# Substitutions in a nanobody against a winged helix-turn-helix protein

The target is a bacterial winged helix-turn-helix domain-containing protein.

Target sequence: MAHDPQRQIAAYFRKGGRLTVKRAWDMFGTTELRRIVSRLRKGGMDIVSRWVSIETRDGRQQRVKEYSRTDYIVCHVKKNYGQNLLNTV

Starting nanobody, numbered sequentially rather than by an antibody scheme: QVQLVESGGGLVQTGGSLRLSCAASGRTIGNLDVGWFRQAPGKEREFVSSIPGGTDFTFYANSVKGRFTISRDNAKNTVYLQMNSLKAEDTAVYYCAAARYLFGPRGYRYNADYWGQGTQVTVSS

Computed backbone of the complex, before any changes:
Amino acid sequence: MAHDPQRQIAAYFRKGGRLTVKRAWDMFGTTELRRIVSRLRKGGMDIVSRWVSIETRDGRQQRVKEYSRTDYIVCHVKKNYGQNLLNTV
Amino acid sequence: QVQLVESGGGLVQTGGSLRLSCAASGRTIGNLDVGWFRQAPGKEREFVSSIPGGTDFTFYANSVKGRFTISRDNAKNTVYLQMNSLKAEDTAVYYCAAARYLFGPRGYRYNADYWGQGTQVTVSS
């Protein structure tokens, strides 16, 4: 379904994507990122959040919450496996 | 400090194809959002396409969807825009831009961290 932002956001997170509320509106047309994250967590997706600083249009720094999957923490393990697999295939 | 250099523009007839390149130097841009914008004479700069950092997701303006394809080659530190079925309306200077968060199809933020100098695309009938 073209208008299912929860499915789109789930797929984006699985690919290692990062989101803030404003970014979710821009990319997927939803203002409901926090609710979507809550639903995905309840369904078993390991989504972490952190505060990040971004520069606003007028040059000020603004802290916003960024969401992503925990799988970034496992990236070094996947990187090592990926190198070995590429060499053997 | 990142420098972005666009290339691949030129003159082409309607229905033709061009491939734009956005080569980055200074640091790798695979974790940055990268996008293409264009500006026709007398008009405001508009979003064309983007590819979010660290992913293979792609986004397109409705006016180019199905005709243009954005891609990223992290080994070459380069983003491409393949433009097919070109129309006169595609005539513009095309700019590459990069940021931690770049505007997509709904265009909330105006500032990118880095902009290229632009490459001219001219589509004639």

All structures and binding outcomes here are predictions from modeled complexes, not measurements.

## Step 1

Pro105→His + Arg106→Lys, both in CDR3, ranks far lower than the starting design, our initial reference. In the reference, Arg106 lies against target Trp25, Asp26 and Gly29 and hydrogen-bonds with Asp26, which Pro105 only grazes. The variant cannot be placed with confidence. Lysine keeps the charge but lacks arginine's flat, hydrogen-bonding guanidinium group, and losing proline may loosen the loop. Either could be responsible.

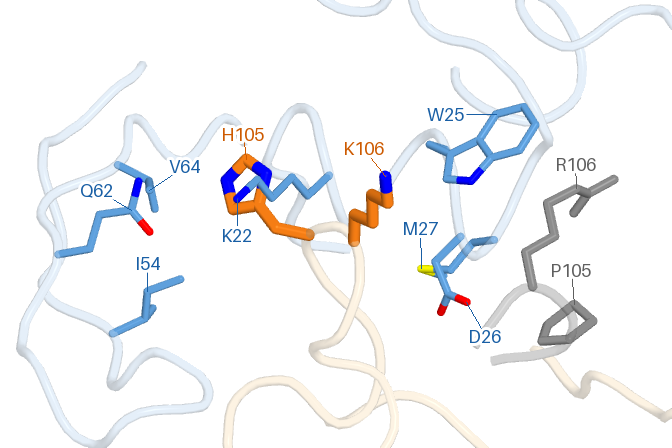
Pro105→His + Arg106→Lys laid onto the earlier pose near target Trp25 and Asp26, with old side chains gray, new ones orange and target residues blue. These views use one predicted model apiece and draw its polar contacts as dashes; the text counts only contacts that most of the models share.

## Step 2

Tyr108→Ser + Asn111→Tyr, also in CDR3, is expected to enhance affinity and becomes the reference. Tyr108 only brushed target Lys22 and Asp26, and serine makes no lasting contact. Position 111 stays marginal, near target Arg57. The clearest gain is indirect: binder Arg109 now rests against Arg57. The loop may have settled differently, but these light contacts do not show which substitution helps.

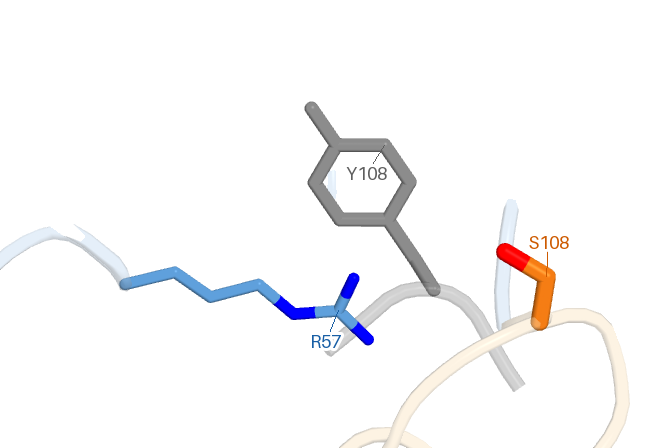
Tyr108→Ser with target Arg57, the old binder laid onto the new pose.

## Step 3

Arg100→Tyr + Gly107→Asp outperforms the reference in silico, and both CDR3 substitutions are carried forward. Arg100 formed a salt bridge with target Glu66 but held its positive charge close to target Arg18. Neutral tyrosine hydrogen-bonds to Glu66 and packs against Arg18 and target Tyr81. Its backbone and that of binder Asn31 also bond to Arg18.

Asp107 simply preserves glycine's backbone hydrogen bond to target Asp26. Trading repulsion for packing at position 100 is thus the likelier explanation, although it is not tested alone.

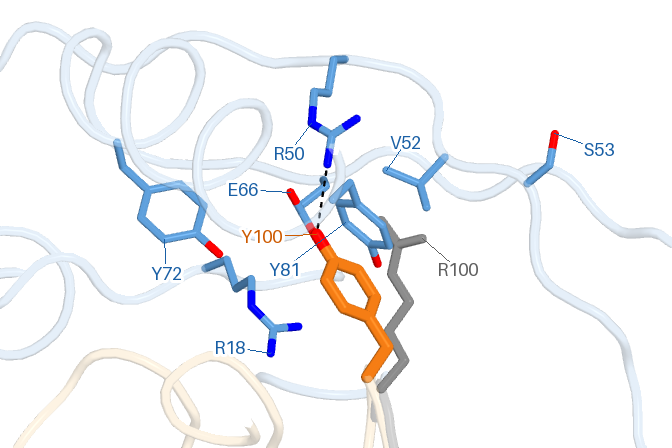
Arg100→Tyr among target Arg18, Glu66 and Tyr81.

## Step 4

Phe59→Tyr + Arg109→Ser is a poorer predicted binder, so the reference stands. In CDR2, Phe59 covers target Met27 and Phe28. Tyrosine retains only Met27, perhaps because its hydroxyl suits this nonpolar patch less well, and binder Pro52 loses Met27. In CDR3, serine removes a like-charge pairing with target Arg57 but also forfeits the backbone hydrogen bond to it. Relieving repulsion evidently does not guarantee a net gain.

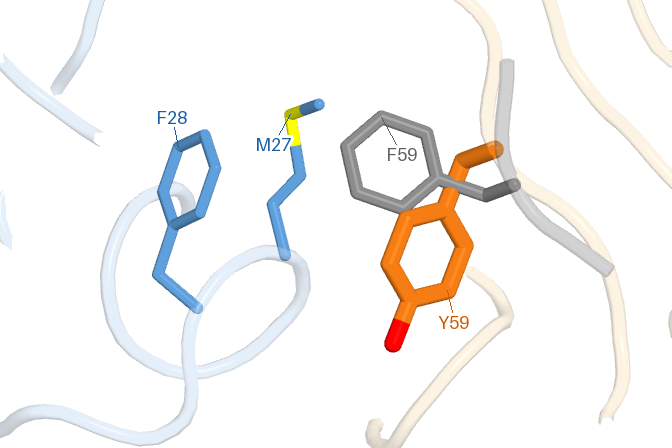
Phe59→Tyr beside target Met27 and Phe28.

## Step 5

Thr55→Gln + Asp107→Tyr is predicted to be strongly deleterious. In CDR2, glutamine turns a glancing contact into packing on target Tyr12, while Tyr107 spreads over target Lys22, Trp25 and Asp26. However, the backbone hydrogen bond from position 107 to Asp26 disappears, and binder Asp56 stops packing against target Lys15. The added bulk may displace interactions worth more than those it creates.

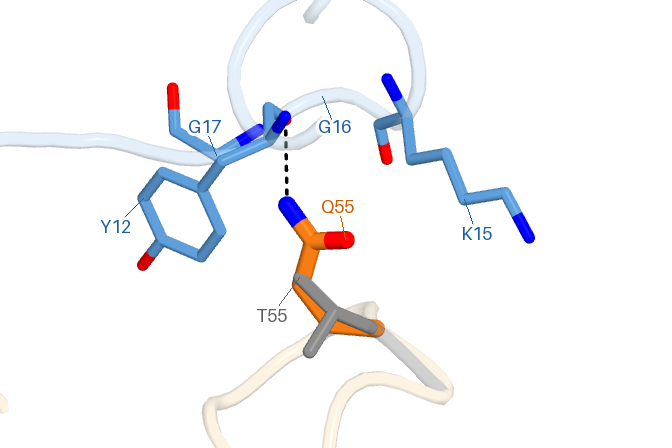
Thr55→Gln near target Tyr12, Lys15, Gly16 and Gly17.

## Step 6

With Asn31→Ser + Phe57→Ile, predicted affinity falls sharply. In CDR1, serine preserves the backbone bond to target Arg18 but loses asparagine's hydrogen bond and packing with target Asn80. In CDR2, the Phe57 ring spans target Ala11, Tyr12, Lys15 and Phe28, whereas isoleucine reaches only Tyr12 and Lys15. Both side chains shrink and both shed contacts, so the cost may be shared.

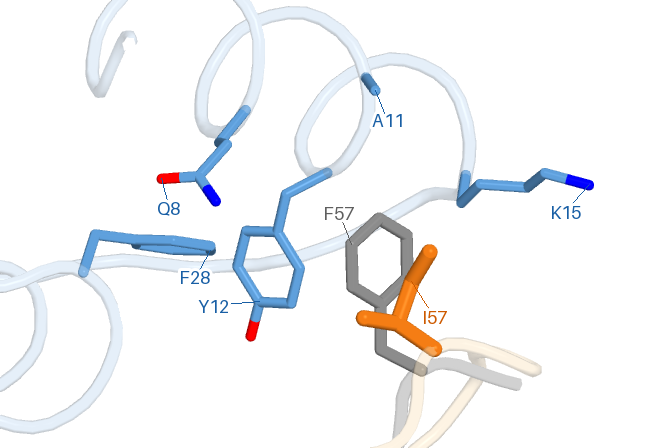
Phe57→Ile against target Ala11, Tyr12, Lys15 and Phe28.

## Step 7

Phe103→Trp + Arg106→Ala underperforms badly in silico. In the reference, these CDR3 residues grip a helical stretch of the target. Phe103 lies on Lys22, Arg23 and Asp26, while Arg106 packs along Trp25, Asp26, Phe28 and Gly29 and hydrogen-bonds to the backbone of Asp26 and Met27.

Both replacements make only faint contact, the pose moves, and binder Asp107 loses its bond to Asp26. Alanine cannot supply arginine's reach or side-chain donors, and tryptophan may be too large for the phenylalanine site.

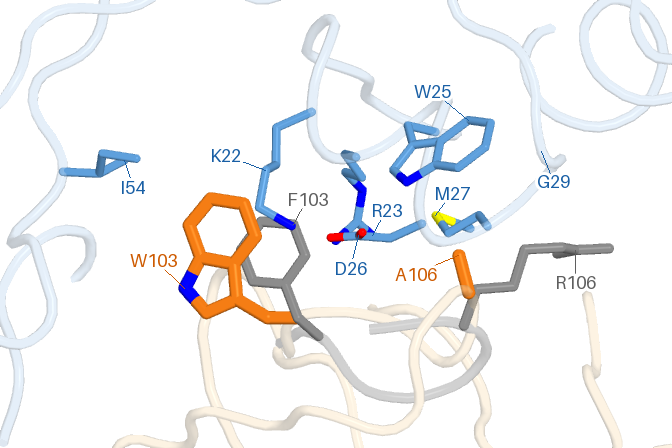
Phe103→Trp + Arg106→Ala along target Lys22, Arg23, Trp25 and Asp26.

## Step 8

Gly53→Ala + Phe57→Trp, both in CDR2, ranks lower than the reference. Alanine, like glycine, scarcely meets target Arg18. Tryptophan keeps target Ala11, Tyr12 and Phe28 and adds Gln8, but leaves Lys15, which binder Thr55 picks up. The contacts offer no clear explanation. The larger ring may fit less well, or the loop may need glycine's flexibility.

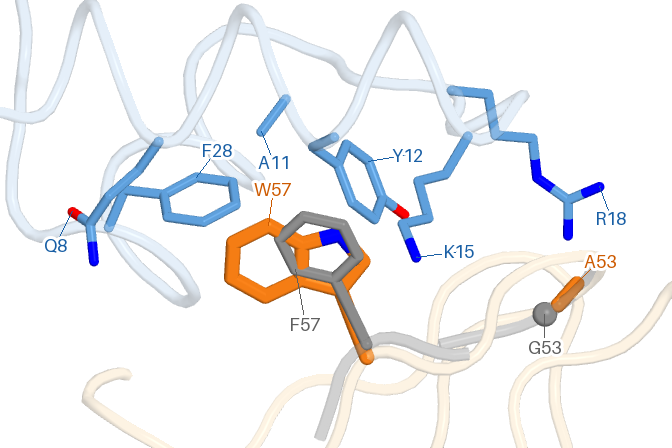
Gly53→Ala + Phe57→Trp with target Gln8, Tyr12, Lys15, Arg18 and Phe28.

## Step 9

Tyr101→Lys + Arg109→His, in CDR3, is expected to reduce affinity greatly. Tyr101 packs against target Thr20, Arg23, Ile54, Val64 and Glu66 and hydrogen-bonds to Glu66, while Arg109 bonds through its backbone to target Arg57. No reliable pose emerges for the variant. Lysine could in principle pair with Glu66, but it would plausibly sacrifice the broad ring packing and bring positive charge near Arg23. Histidine's share is unknown.

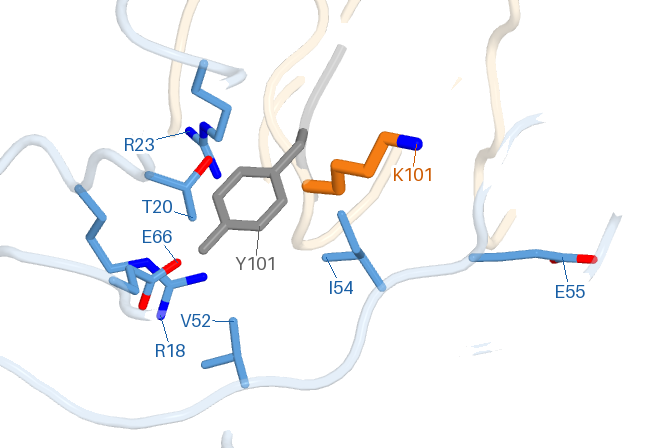
Tyr101→Lys among target Thr20, Arg23, Ile54 and Glu66.

## Step 10

Asn31→Lys + Gly104→Arg is a much poorer predicted binder. Asn31 in CDR1 links target Arg18 and Asn80, and Gly104 in CDR3 offers its backbone to target Asp26. The variant's placement is too uncertain to read contacts from. Glycine may permit a close approach that arginine blocks, and both substitutions add positive charge against an already basic target.

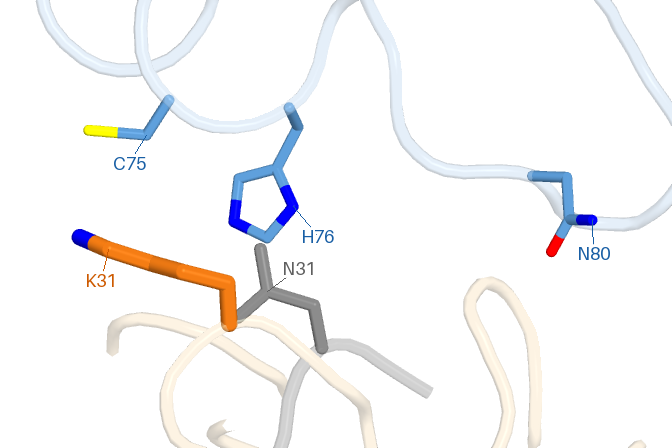
Asn31→Lys near target His76 and Asn80.

## Step 11

Asp33→Trp + Tyr111→His ranks far below the reference. Asp33 in CDR1 forms salt bridges with target Arg18 and Arg23, and Tyr111 in CDR3 leans on target Arg57 in the reference. Modeling yields no trustworthy arrangement for the variant. Replacing a small counter-charge with a bulky neutral ring is the more obvious suspect, though histidine may contribute.

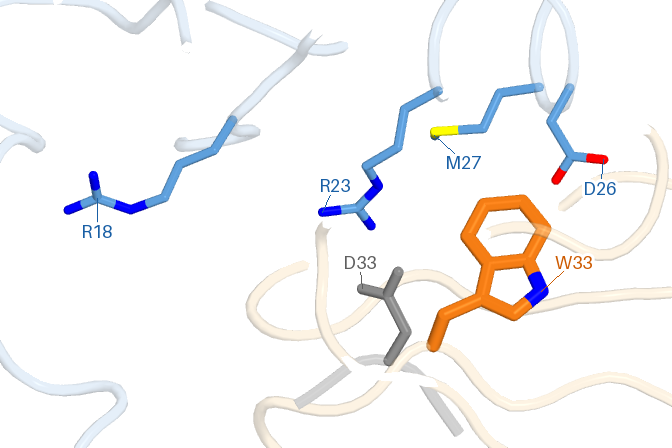
Asp33→Trp facing target Arg18 and Arg23.

## Step 12

For Gly54→Tyr + Phe57→Gln, the prediction is strongly deleterious. Gly54 passes lightly by target Lys15 and His76, and Phe57 occupies the largely nonpolar patch around target Tyr12 and Phe28. Again the binder finds no convincing position. Polar glutamine is probably a poor stand-in for the ring, while tyrosine may crowd or strain CDR2.

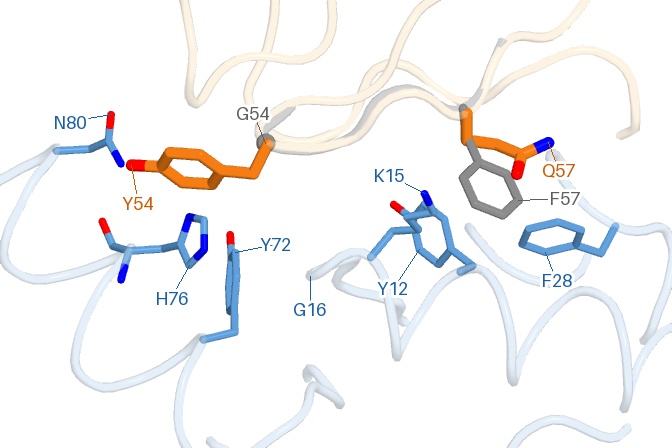
Gly54→Tyr + Phe57→Gln laid onto the earlier pose near target Tyr12, Lys15, Phe28 and His76.

## Step 13

A large drop in predicted affinity follows Gly53→Asn + Asp107→Pro. Asparagine gains packing on target Arg18, but Pro107 loses the backbone bond to target Asp26. The pose shifts, binder Gly104 and Pro105 also let go of Asp26, and Phe103 leaves target Arg23. Proline has no backbone NH and restricts loop geometry, which could explain why the disruption spreads through CDR3. The lost glycine in CDR2 may matter too.

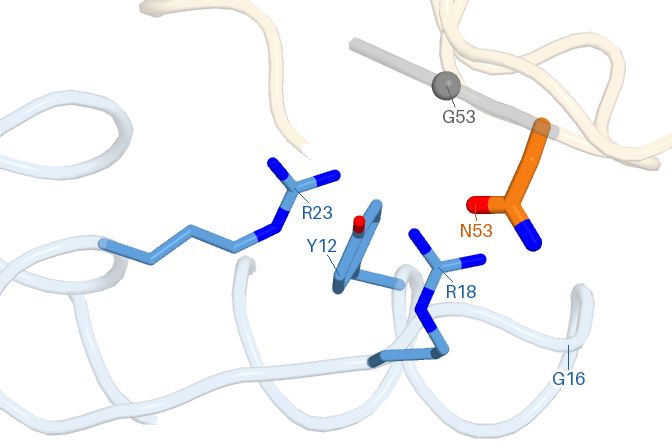
Gly53→Asn near target Tyr12, Arg18 and Arg23.

## Step 14

Phe57→Ile + Tyr100→Val substantially underperforms the reference in silico. As in step 6, isoleucine misses target Ala11 and Phe28. Valine keeps the backbone bond to target Arg18 and the contact with Tyr81, but loses the packing on Arg18 and the hydrogen bond to Glu66. Binder Asn31 also releases Arg18. A new salt bridge between binder Asp107 and target Lys22 does not compensate, suggesting that hydrophobicity alone cannot replace the reach of these rings.

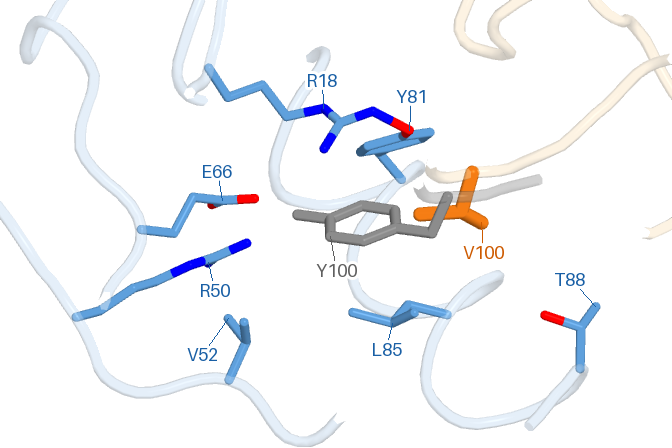
Tyr100→Val among target Arg18, Glu66 and Tyr81.

## Step 15

Phe103→His + Pro105→Ser is expected to reduce affinity markedly. Histidine holds target Lys22 but loses packing on Arg23 and Asp26. Serine exchanges proline's packing on Asp26 for a hydrogen bond to its backbone. Nearby, binder Arg106 bonds to target Trp25 but gives up Met27 and Phe28, and Asp107 trades its Asp26 bond for a salt bridge with Lys22. The new polar contacts apparently cannot replace the original fit of CDR3.

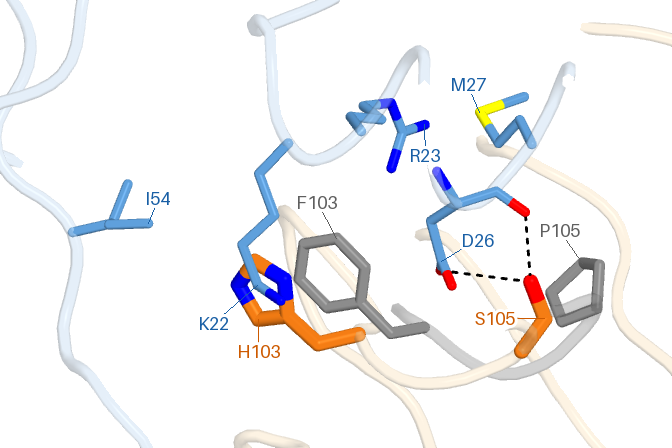
Phe103→His + Pro105→Ser beside target Lys22, Arg23 and Asp26.

## Step 16

Thr28→Asp + Phe103→His ranks lower than the reference. In CDR1, Thr28 only skimmed target Asn80, and aspartate makes no persistent contact. His103 now merely grazes target Lys22 and Asp26, and binder Arg106 again loses target Phe28. This points toward the smaller, more polar ring as a liability. The milder loss than in step 15 hints that Pro105 matters too, although the accompanying substitutions differ.

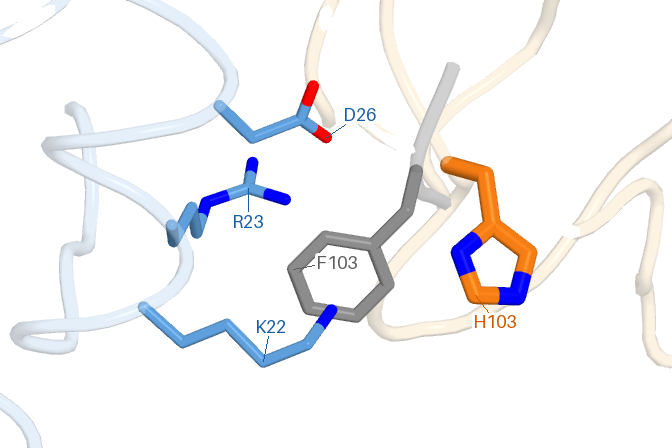
Phe103→His near target Lys22, Arg23 and Asp26.

## Step 17

Phe103→Ile + Arg106→Asn gives a far poorer predicted binder. Isoleucine retains only a trace of contact with target Asp26. Asparagine packs and hydrogen-bonds at target Trp25 and Asp26 but falls short of Met27, Phe28 and Gly29. Binder Asp107 now has its negative charge close to Asp26, and Pro105 loses its packing there. Hydrogen bonding alone seems insufficient, and arginine's length and charge may both count.

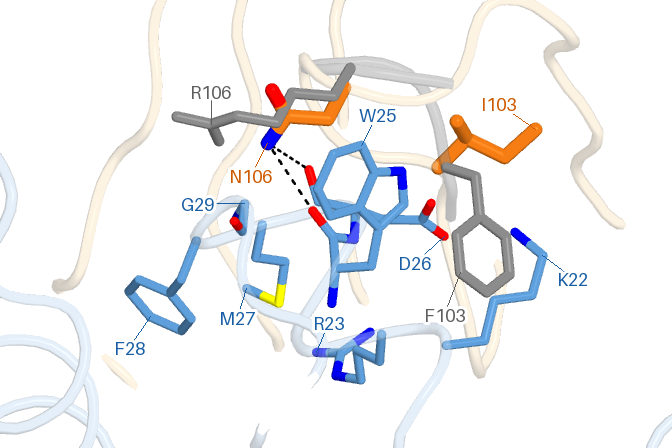
Phe103→Ile + Arg106→Asn along the target stretch from Lys22 to Gly29.

## Step 18

Phe59→Thr + Tyr100→Asp is predicted to be highly deleterious. Threonine hardly reaches target Met27 and loses Phe28. Asp100 abandons target Arg18, Glu66 and Tyr81 and touches Lys79 instead, while binder Asn31 loses its bond to Arg18. An acid might seem a natural partner for Arg18, but no salt bridge forms, perhaps because Glu66 repels it. Charge has to suit the whole neighborhood.

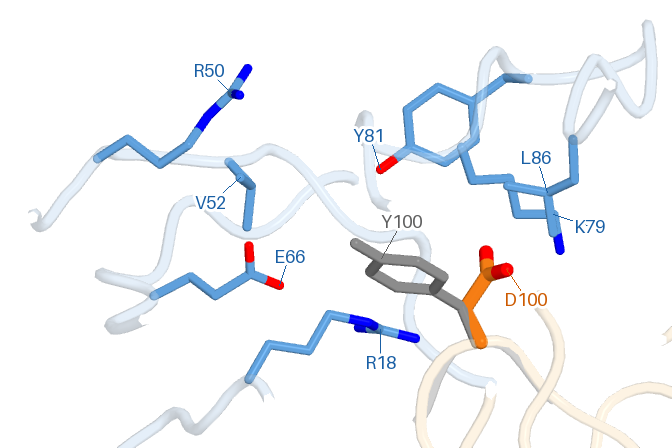
Tyr100→Asp with target Arg18, Glu66, Lys79 and Tyr81.

## Step 19

Asp56→Leu + Tyr110→Asp ranks much lower than the reference. In CDR2, leucine gives up aspartate's salt bridge and packing with target Lys15. In CDR3, Asp110 loses tyrosine's slight contact with target Arg57 without forming a salt bridge, and binder Tyr111 comes away from Arg57. Leaving Lys15 without its counter-charge is a plausible cause, but both loops lose contacts.

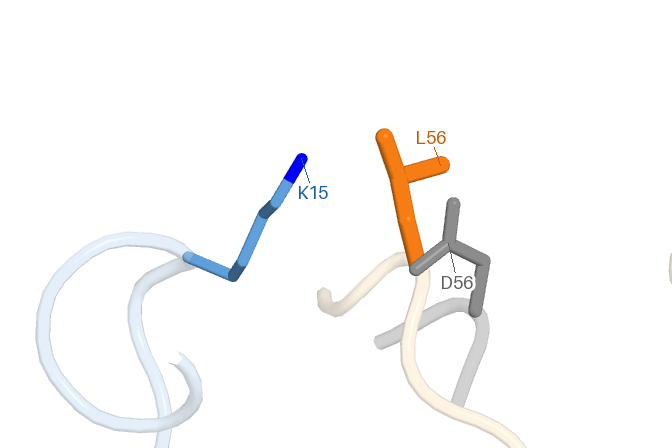
Asp56→Leu beside target Lys15.

## The resulting design

The best design is the reference from step 3, carrying Arg100→Tyr + Gly107→Asp + Tyr108→Ser + Asn111→Tyr. It is a far better predicted binder than the starting nanobody, and its modeled interface is of moderate confidence.

Final sequence: QVQLVESGGGLVQTGGSLRLSCAASGRTIGNLDVGWFRQAPGKEREFVSSIPGGTDFTFYANSVKGRFTISRDNAKNTVYLQMNSLKAEDTAVYYCAAAYYLFGPRDSRYYADYWGQGTQVTVSS

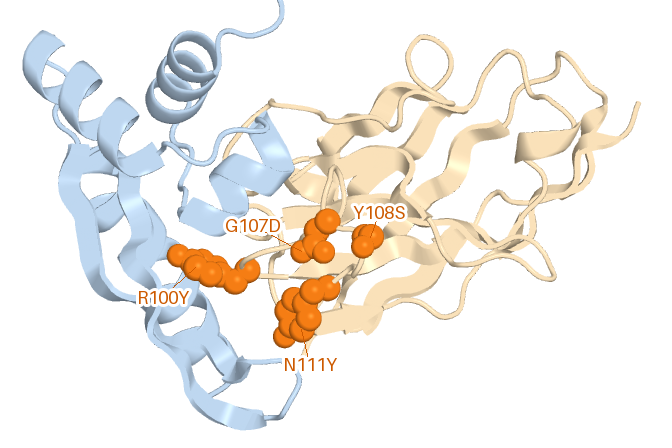
The final complex, with the target pale blue, the binder pale orange and side chains that differ from the start as orange spheres.

## What this target wants from a binder

Because substitutions came in pairs, these preferences are inferences. The predictions favor aromatic rings of the right size: Phe57 and Phe59 on the target patch formed by Tyr12, Met27 and Phe28, and Phe103 across target Lys22, Arg23 and Asp26. Binder positions 100 and 101 suit tyrosine, which combines packing with hydrogen bonding to target Glu66.

They also favor well-placed polar partners: binder Asp33 for target Arg18 and Arg23, Asp56 for target Lys15, and Asn31 for target Asn80. Around target Asp26, the preferred CDR3 has Gly104, Pro105, the long Arg106 side chain and a backbone hydrogen bond from position 107. Binder Arg109 and Tyr111 add contact with target Arg57.

The predictions argue against charge at binder position 100, shrinking or enlarging the interface phenylalanines, replacing glycines 53, 54 and 104, and putting proline or a bulky ring at 107. They seldom favor a new contact gained at the expense of an established one.